Target, microtubule associated protein 1 light chain 3 gamma (LC3C): MQTLHSSQSARPFKLRKSFATRLEEVAGIRAKFPTKVPVIVERYQKEKYLPLLDKTKFLVPQELTMTQFITIIRSRMALNATQAFYLLVNNKSLASMTLTLAEVYRDYKDEDGFVYMTYASQEMFGCFVPPPQGNVMECLLRT

Starting design, a 92-residue minibinder: QLFEEAIITLLQIFLEEELESELSNPSKKEYKSDDSDDDDDVFEFDFTPEDFIAILESFSSSSFFSGKKGTEDSIQFLKAFLRALIKKKKKQ

Modelled complex:
Amino acid sequence: MQTLHSSQSARPFKLRKSFATRLEEVAGIRAKFPTKVPVIVERYQKEKYLPLLDKTKFLVPQELTMTQFITIIRSRMALNATQAFYLLVNNKSLASMTLTLAEVYRDYKDEDGFVYMTYASQEMFGCFVPPPQGNVMECLLRT
Amino acid sequence: QLFEEAIITLLQIFLEEELESELSNPSKKEYKSDDSDDDDDVFEFDFTPEDFIAILESFSSSSFFSGKKGTEDSIQFLKAFLRALIKKKKKQ
Repeated sequence: MQTLHSSQSARPFKLRKSFATRLEEVAGIRAKFPTKVPVIVERYQKEKYLPLLDKTKFLVPQELTMTQFITIIRSRMALNATQAFYLLVNNKSLASMTLTLAEVYRDYKDEDGFVYMTYASQEMFGCFVPPPQGNVMECLLRT
Repeated sequence: QLFEEAIITLLQIFLEEELESELSNPSKKEYKSDDSDDDDDVFEFDFTPEDFIAILESFSSSSFFSGKKGTEDSIQFLKAFLRALIKKKKKQ
């Protein structure tokens, strides 16, 4: 895997950067922008329908809600209202889409200080059985 | 009340982003590890007028807003303002 170098931007961020480097990036960016949350948004490795985003790393205003952030992401992918979009944060479904990025940072940040998010077009991808009940309108209401 | 606070917050975020964009902050565009040539290592923190329009449109389609004319007028004004900015930026 390491010898191929074939998937620079497609490699998971944690495989491209050492833990020490990730800690330093978070410390630096949090010092300069204390009201913003450093977020890594990656496509599920087996996803076939949703496009890659132009950028993996986002510096998100902490006052934004997850609903609002996902609305931006869907808009940048030019998704219509019928296209399925599921998001996991730190490999978990969020308790509520009304959480702000400040709350998500507090409760879901990784040990390195980044908040990791994975998106896919199907509710169950690789690391989960179907997510907890209660988010039946998750994709269609995000528009 | 909470809706108006959300709109004010969005406006504050938008104004901060526009100010930073007008100042052409090279340090923001170059905030990445020196070891990296890859553009995907640069933080995305320039949220565009299009991004905010998408959020405002989600407010417009909520049933919560359909009965609040003053709020809906404010949303339509902000959307029109943002669209005018998009036109201005595209002509540059």

The site on the target centers on a strand running from Lys57 to Pro61. On one side lies a hydrophobic pocket lined by Ile29, Pro38 and Phe114, and on the other a helix carrying Gln68, Phe69, Ile72 and Arg76. Basic residues, including Arg16, Lys17, Lys36 and Lys55, ring the site. The binder lays an acidic loop along the strand, with its first helix near the target's Pro61 and Glu63 and its second against Ile72.

All structures and binding effects here are computed, and none is measured. Each design is compared with the reference, the best design so far, which is initially the starting design. Mutations are always in the binder.

The first design combines L10M, D38K and F43H, and predicted binding is reduced. In the reference, the binder's Leu10 and Asp38 only graze the target, whereas its Phe43 sits among the target's Ile29, Pro38, Lys57, Phe58, Leu59 and Phe114. The mutant cannot be placed with confidence. A smaller, more polar ring in that pocket is the likeliest cause, though the mutations are not separated.

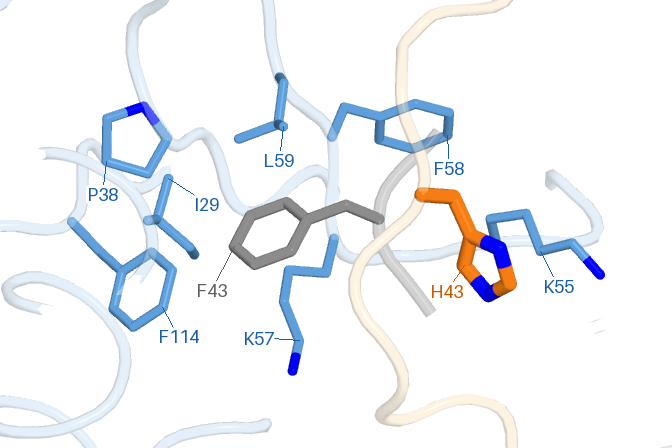
F43H near the target's Ile29, Pro38, Leu59 and Phe114, with the old side chain gray, the new one orange and target residues blue. Here and below, any dashes link polar atoms that lie close in one sampled model; the description keeps to bonds found in a majority of the models.

With V42E, E44W and I55H, predicted binding is greatly reduced, and no reliable pose emerges. The binder's Val42 is peripheral, but its Glu44 forms backbone hydrogen bonds with the target's Lys57 and Leu59 and a salt bridge with Arg76. Tryptophan cannot supply that charge, and histidine puts a polar ring where Ile55 meets the target's Gln68 and Ile72. Either could contribute.

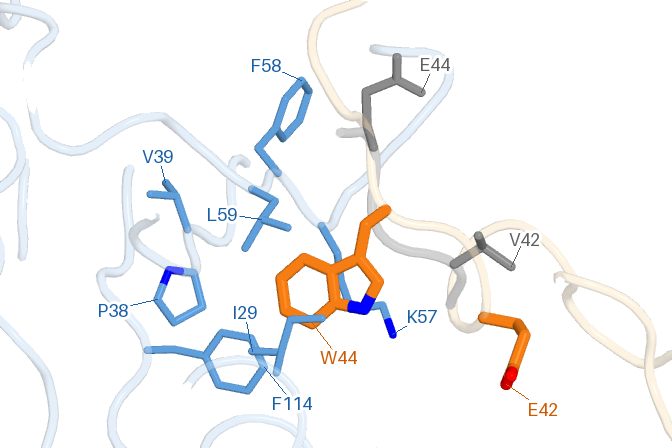
E44W and V42E, with the target's Ile29, Pro38, Lys57, Phe58 and Leu59.

D39L leaves predicted binding essentially unchanged. Aspartate and leucine both just brush the target's Lys55, so this charge in the acidic loop appears dispensable.

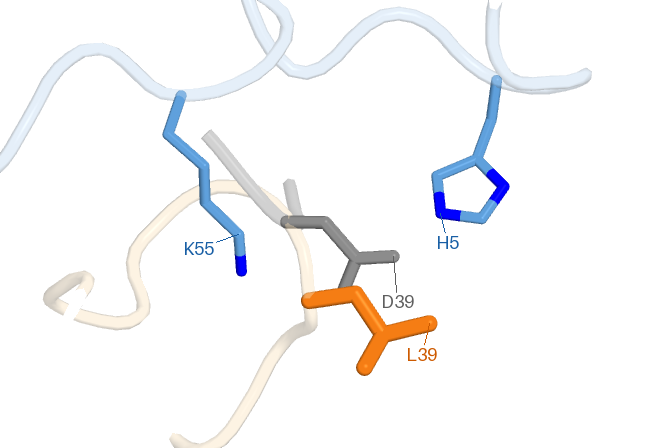
D39L with the target's His5 and Lys55.

Under I55N alone, predicted binding is sharply reduced. The binder's Ile55, in the second helix, rests against the target's Gln68 and Ile72, and with asparagine the binder's placement becomes uncertain. A small polar amide presumably cannot replace the hydrophobic packing, which also makes I55H a plausible contributor to the earlier loss.

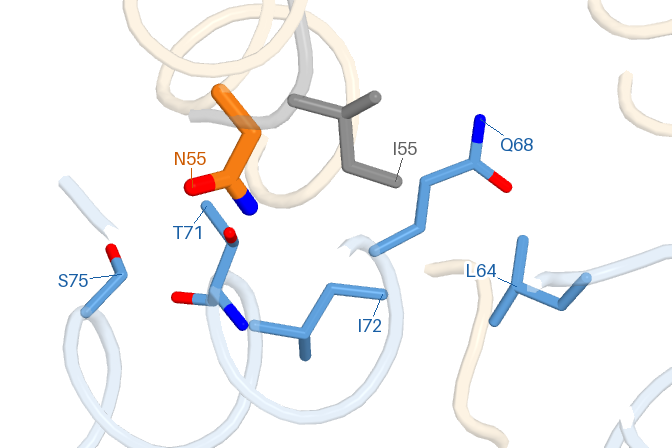
I55N laid onto the earlier design's pose, near the target's Leu64, Gln68, Thr71 and Ile72.

The next design carries I13E, E44D and F45W, and has reduced predicted binding. It introduces a negative charge where the binder's Ile13 touches the target's Pro61 and acidic Glu63, shortens the side chain that reaches the target's Arg76, and enlarges the ring lying on its Leu59. Without a dependable pose, these possible causes cannot be told apart.

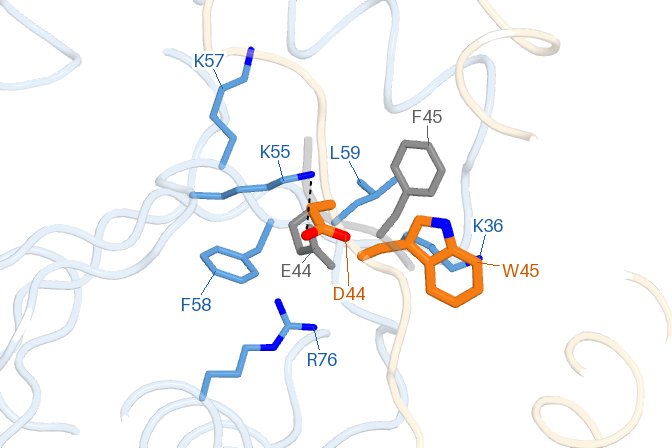
E44D and F45W, with the target's Lys36, Lys57, Phe58, Leu59 and Arg76.

For D40E, V42L and I55L together, predicted binding is about the same. The binder's Glu40 keeps the salt bridge to the target's Arg16 and adds contact with Ser9, while its Leu42 stays marginal. Leu55 covers the target's Gln68, Thr71 and Ile72, suggesting that another aliphatic side chain can serve there. The binder's Thr9 loses contact with the target's Glu63.

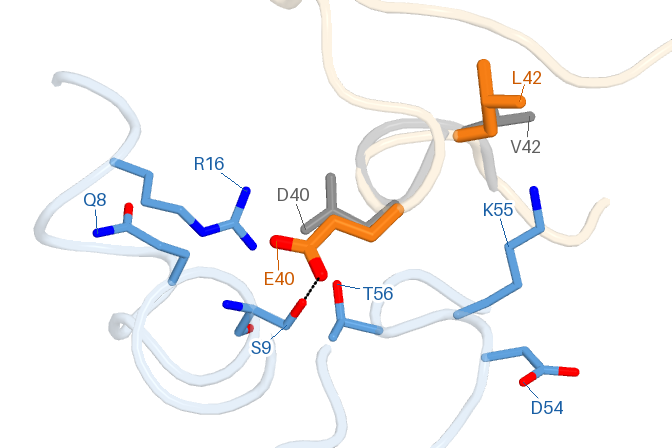
D40E and V42L, with the target's Ser9, Arg16 and Lys55.

E17D, in the first helix, also leaves predicted binding unchanged. The shorter acid still forms a salt bridge with the target's Lys36, whose flexible side chain can probably accommodate either length.

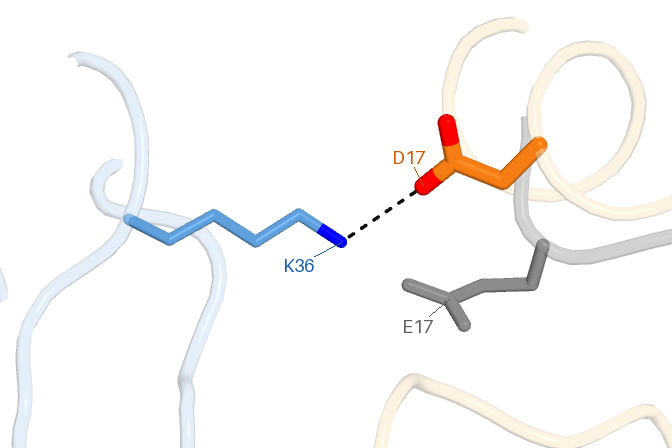
E17D with the target's Lys36.

After S27E, predicted binding shows no real change. Neither serine nor glutamate at this loop position makes a lasting contact with the target, so the added charge has no evident partner.

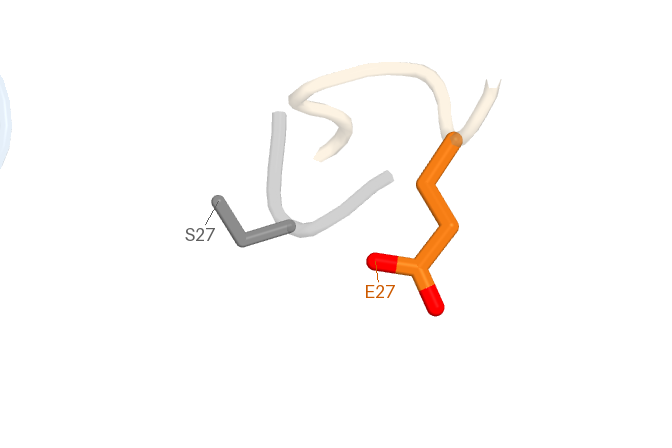
S27E, with the old binder laid onto the new pose and no target residue close enough to draw.

F43N is tested by itself, and predicted binding is reduced. The phenyl ring between the target's Ile29, Pro38, Leu59 and Phe114 gives way to a short amide, and the complex is no longer modelled confidently. This single mutation points to a need for a large hydrophobic group in the pocket.

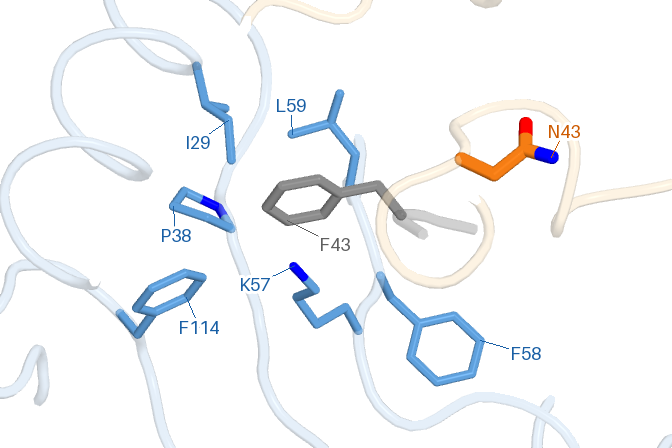
F43N among the target's Ile29, Pro38, Phe58, Leu59 and Phe114.

Combining D41E, F43Y and D51E reduces predicted binding and leaves the pose unresolved. In the reference, the binder's Asp41 pairs with the target's Lys17 and hydrogen-bonds through the backbone to Lys57, while its Asp51 pairs with Arg76. Longer acids may disturb these arrangements, or tyrosine's hydroxyl may fit the pocket poorly. No one mutation can be blamed.

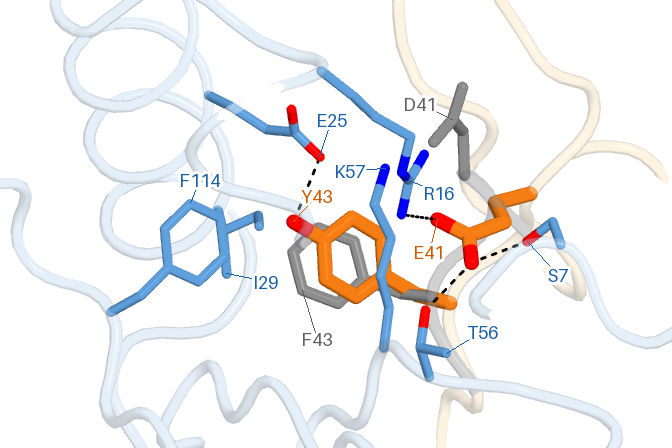
F43Y and D41E, with the target's Arg16, Glu25, Ile29, Lys57 and Phe114.

With S24I, V42T and F45N, predicted binding is improved. The binder's Thr42 hydrogen-bonds to the target's Lys55, which valine only skimmed. Asn45 keeps phenylalanine's contact with the target's Leu59 and adds a hydrogen bond to Lys36. Ile24 has no steady partner, while the binder's Tyr31 gains contact with the target's Phe33. Small polar groups plausibly suit the lysines beside the strand, although the gain belongs to the set. This design becomes the reference.

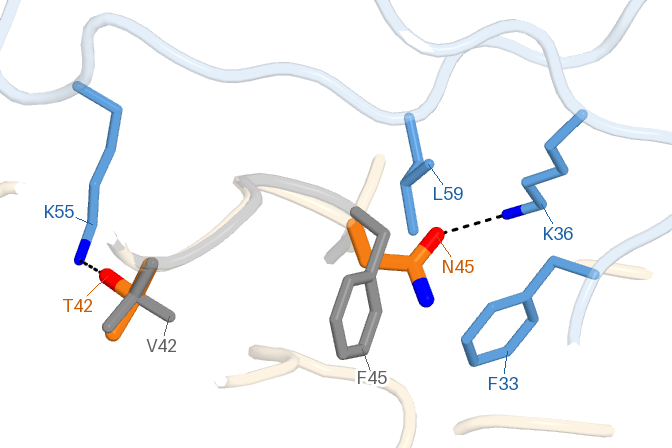
F45N and V42T, with the target's Phe33, Lys36, Lys55 and Leu59.

Adding E44S, F47L and I55L gives reduced predicted binding. The binder's Ser44 hydrogen-bonds to the target's Arg76 in place of the salt bridge, and loses the backbone bond to Leu59. Leu47 still touches the target's Pro61 and Ile72, but not Val60 and Phe69 as phenylalanine does. The binder's Asn45 also slips off Leu59. Leu55 keeps isoleucine's contacts and was tolerated earlier, so positions 44 and 47 are the likelier causes.

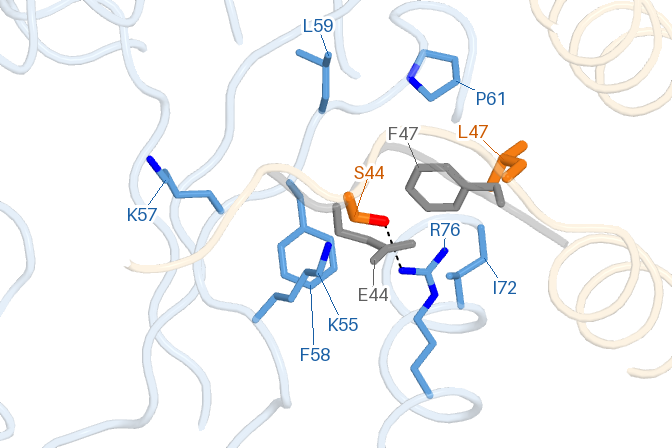
E44S and F47L, with the target's Lys57, Leu59, Pro61, Ile72 and Arg76.

K28N leaves predicted binding about where it was. In the reference, the binder's Lys28 lies near the like-charged Lys36 of the target. Asparagine removes that pairing and rests on the target's Phe33, and the binder's Asp41 gains packing against Lys57. The contacts do not explain why this brings no benefit.

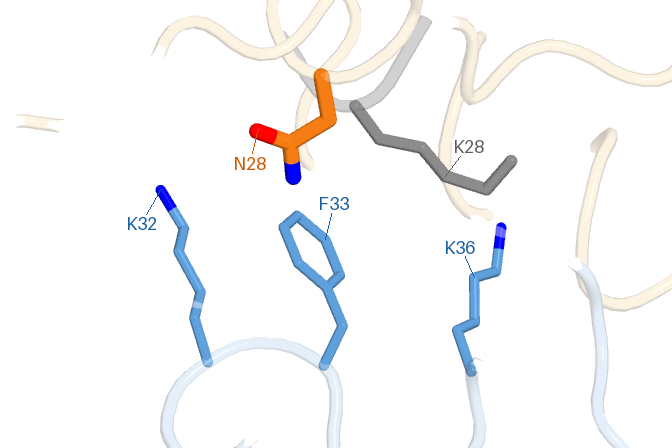
K28N with the target's Lys32, Phe33 and Lys36.

For F43W, D46A and E57L, predicted binding is again unchanged. The binder's Trp43 touches the same pocket residues as phenylalanine, and its Leu57 remains away from the target. Ala46 exchanges aspartate's backbone hydrogen bond to the target's Arg76 for one to Leu59, and nestles against Val60 and Phe69. The binder's Asn45 takes over the Arg76 bond, but its Tyr31 loses the target's Ile29, Lys32 and Phe33. Gains and losses may cancel.

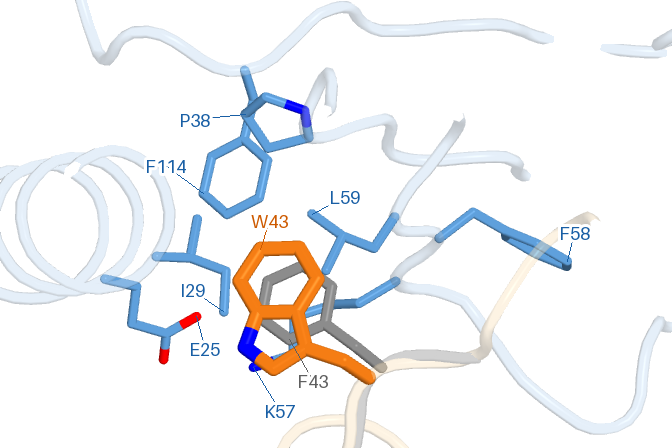
F43W among the target's Glu25, Ile29, Pro38, Leu59 and Phe114.

When D46A is made alone, predicted binding is improved. Alanine again bonds backbone to backbone with the target's Leu59, now packing against Phe58 and Val60. The binder's Asn45 and Asp39 gain backbone hydrogen bonds to the target's Arg76 and Lys55, respectively, while some packing by the binder's Tyr31, Asn45 and Phe47 is lost. A small nonpolar side chain probably settles against this hydrophobic stretch more easily than an acid, a benefit the previous design's other mutations may have masked. D46A joins the reference.

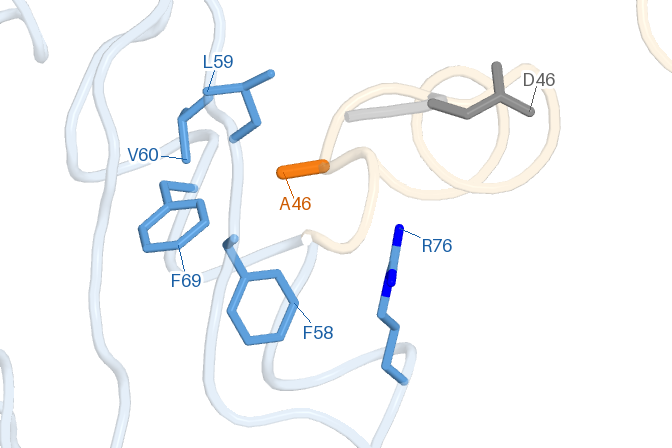
D46A, with the old binder laid onto the new pose, near the target's Phe58, Leu59, Val60 and Arg76.

A design with E16Y, T42S and F47L shows reduced predicted binding. Tyr16 removes an acid from near the target's Glu63 but finds no stable contact. Position 42 only skims the target's Lys55 and Lys57 here, as either threonine or serine. Leu47 keeps the target's Pro61 but loses Leu64. Elsewhere, the binder's first helix gains some packing, while its Asp39 loses the bond to Lys55 and its Ala46 leaves Phe58. Both designs containing F47L lose ground, suggesting that leucine is too small, though it is never tested alone.

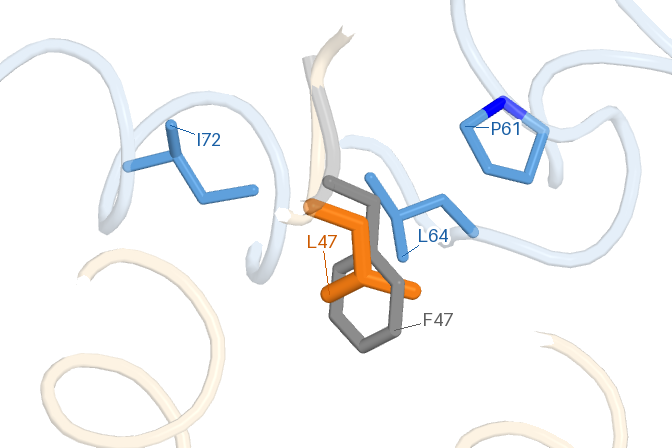
F47L with the target's Pro61, Leu64 and Ile72.

T9K, E17S and F43W together give improved predicted binding. The binder's Lys9 forms a salt bridge with the target's Glu63, which threonine hardly reaches in the reference. Ser17 holds the target's Lys36 by a hydrogen bond instead of a salt bridge, and Trp43 extends the pocket contacts to Glu25 and Phe58. The binder's Leu23 and Ile24 now lie on the target's Phe33, and Leu23 makes a backbone hydrogen bond to Lys32. Its Glu16 no longer crowds the target's Glu63, although its Asp39 loses the Lys55 bond. Better charge matching and a fuller pocket may both help, but F43W was earlier part of a neutral combination and cannot take the credit alone. These mutations are kept.

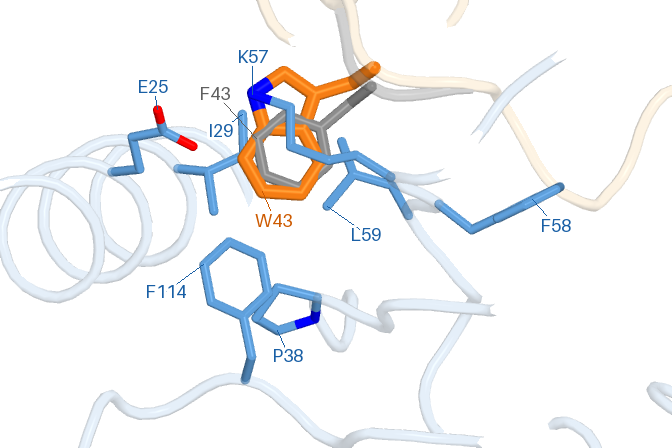
F43W with the target's Glu25, Ile29, Pro38, Phe58, Leu59 and Phe114.

This last design is the best overall, carrying T9K, E17S, S24I, V42T, F43W, F45N and D46A. Its interface is modelled with confidence, and its predicted binding is greatly improved over the start.

Final design: QLFEEAIIKLLQIFLESELESELINPSKKEYKSDDSDDDDDTWENAFTPEDFIAILESFSSSSFFSGKKGTEDSIQFLKAFLRALIKKKKKQ

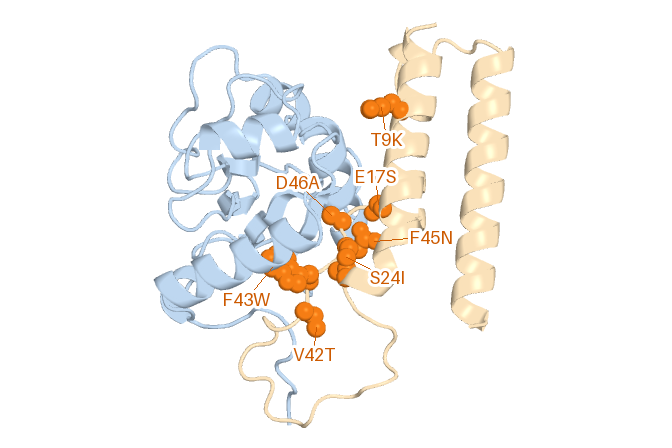
The whole final complex, with the target pale blue, the binder pale orange and side chains that differ from the start as orange spheres.

The predictions favor a binder loop that pairs its backbone with the target's Lys57 and Leu59 and has a hydrophobic anchor on either side. Binder position 43 needs a large nonpolar ring, phenylalanine or tryptophan, for the pocket formed by the target's Ile29, Pro38 and Phe114. Position 55 needs an aliphatic side chain, isoleucine or perhaps leucine, against the target's Ile72. Between them, alanine is favored over aspartate at 46, and Glu44 and Phe47 are best retained, though those two are only ever changed in combinations.

Around this core, the best design sets acids at 40, 44 and 51 against the target's Arg16 and Arg76, lysine at 9 against its Glu63, and small polar residues at 17, 42 and 45 near its basic rim. Its Ile13 covers the target's Pro61, and its Leu23 and Ile24 cover Phe33. Binder positions 27, 28 and 39 tolerate the substitutions tried. The clearest thing to avoid is a small polar side chain at 43 or 55, where asparagine alone reduces predicted binding. Histidine at either position, tyrosine at 43 and leucine at 47 are also suspect, on the weaker evidence of combined mutations.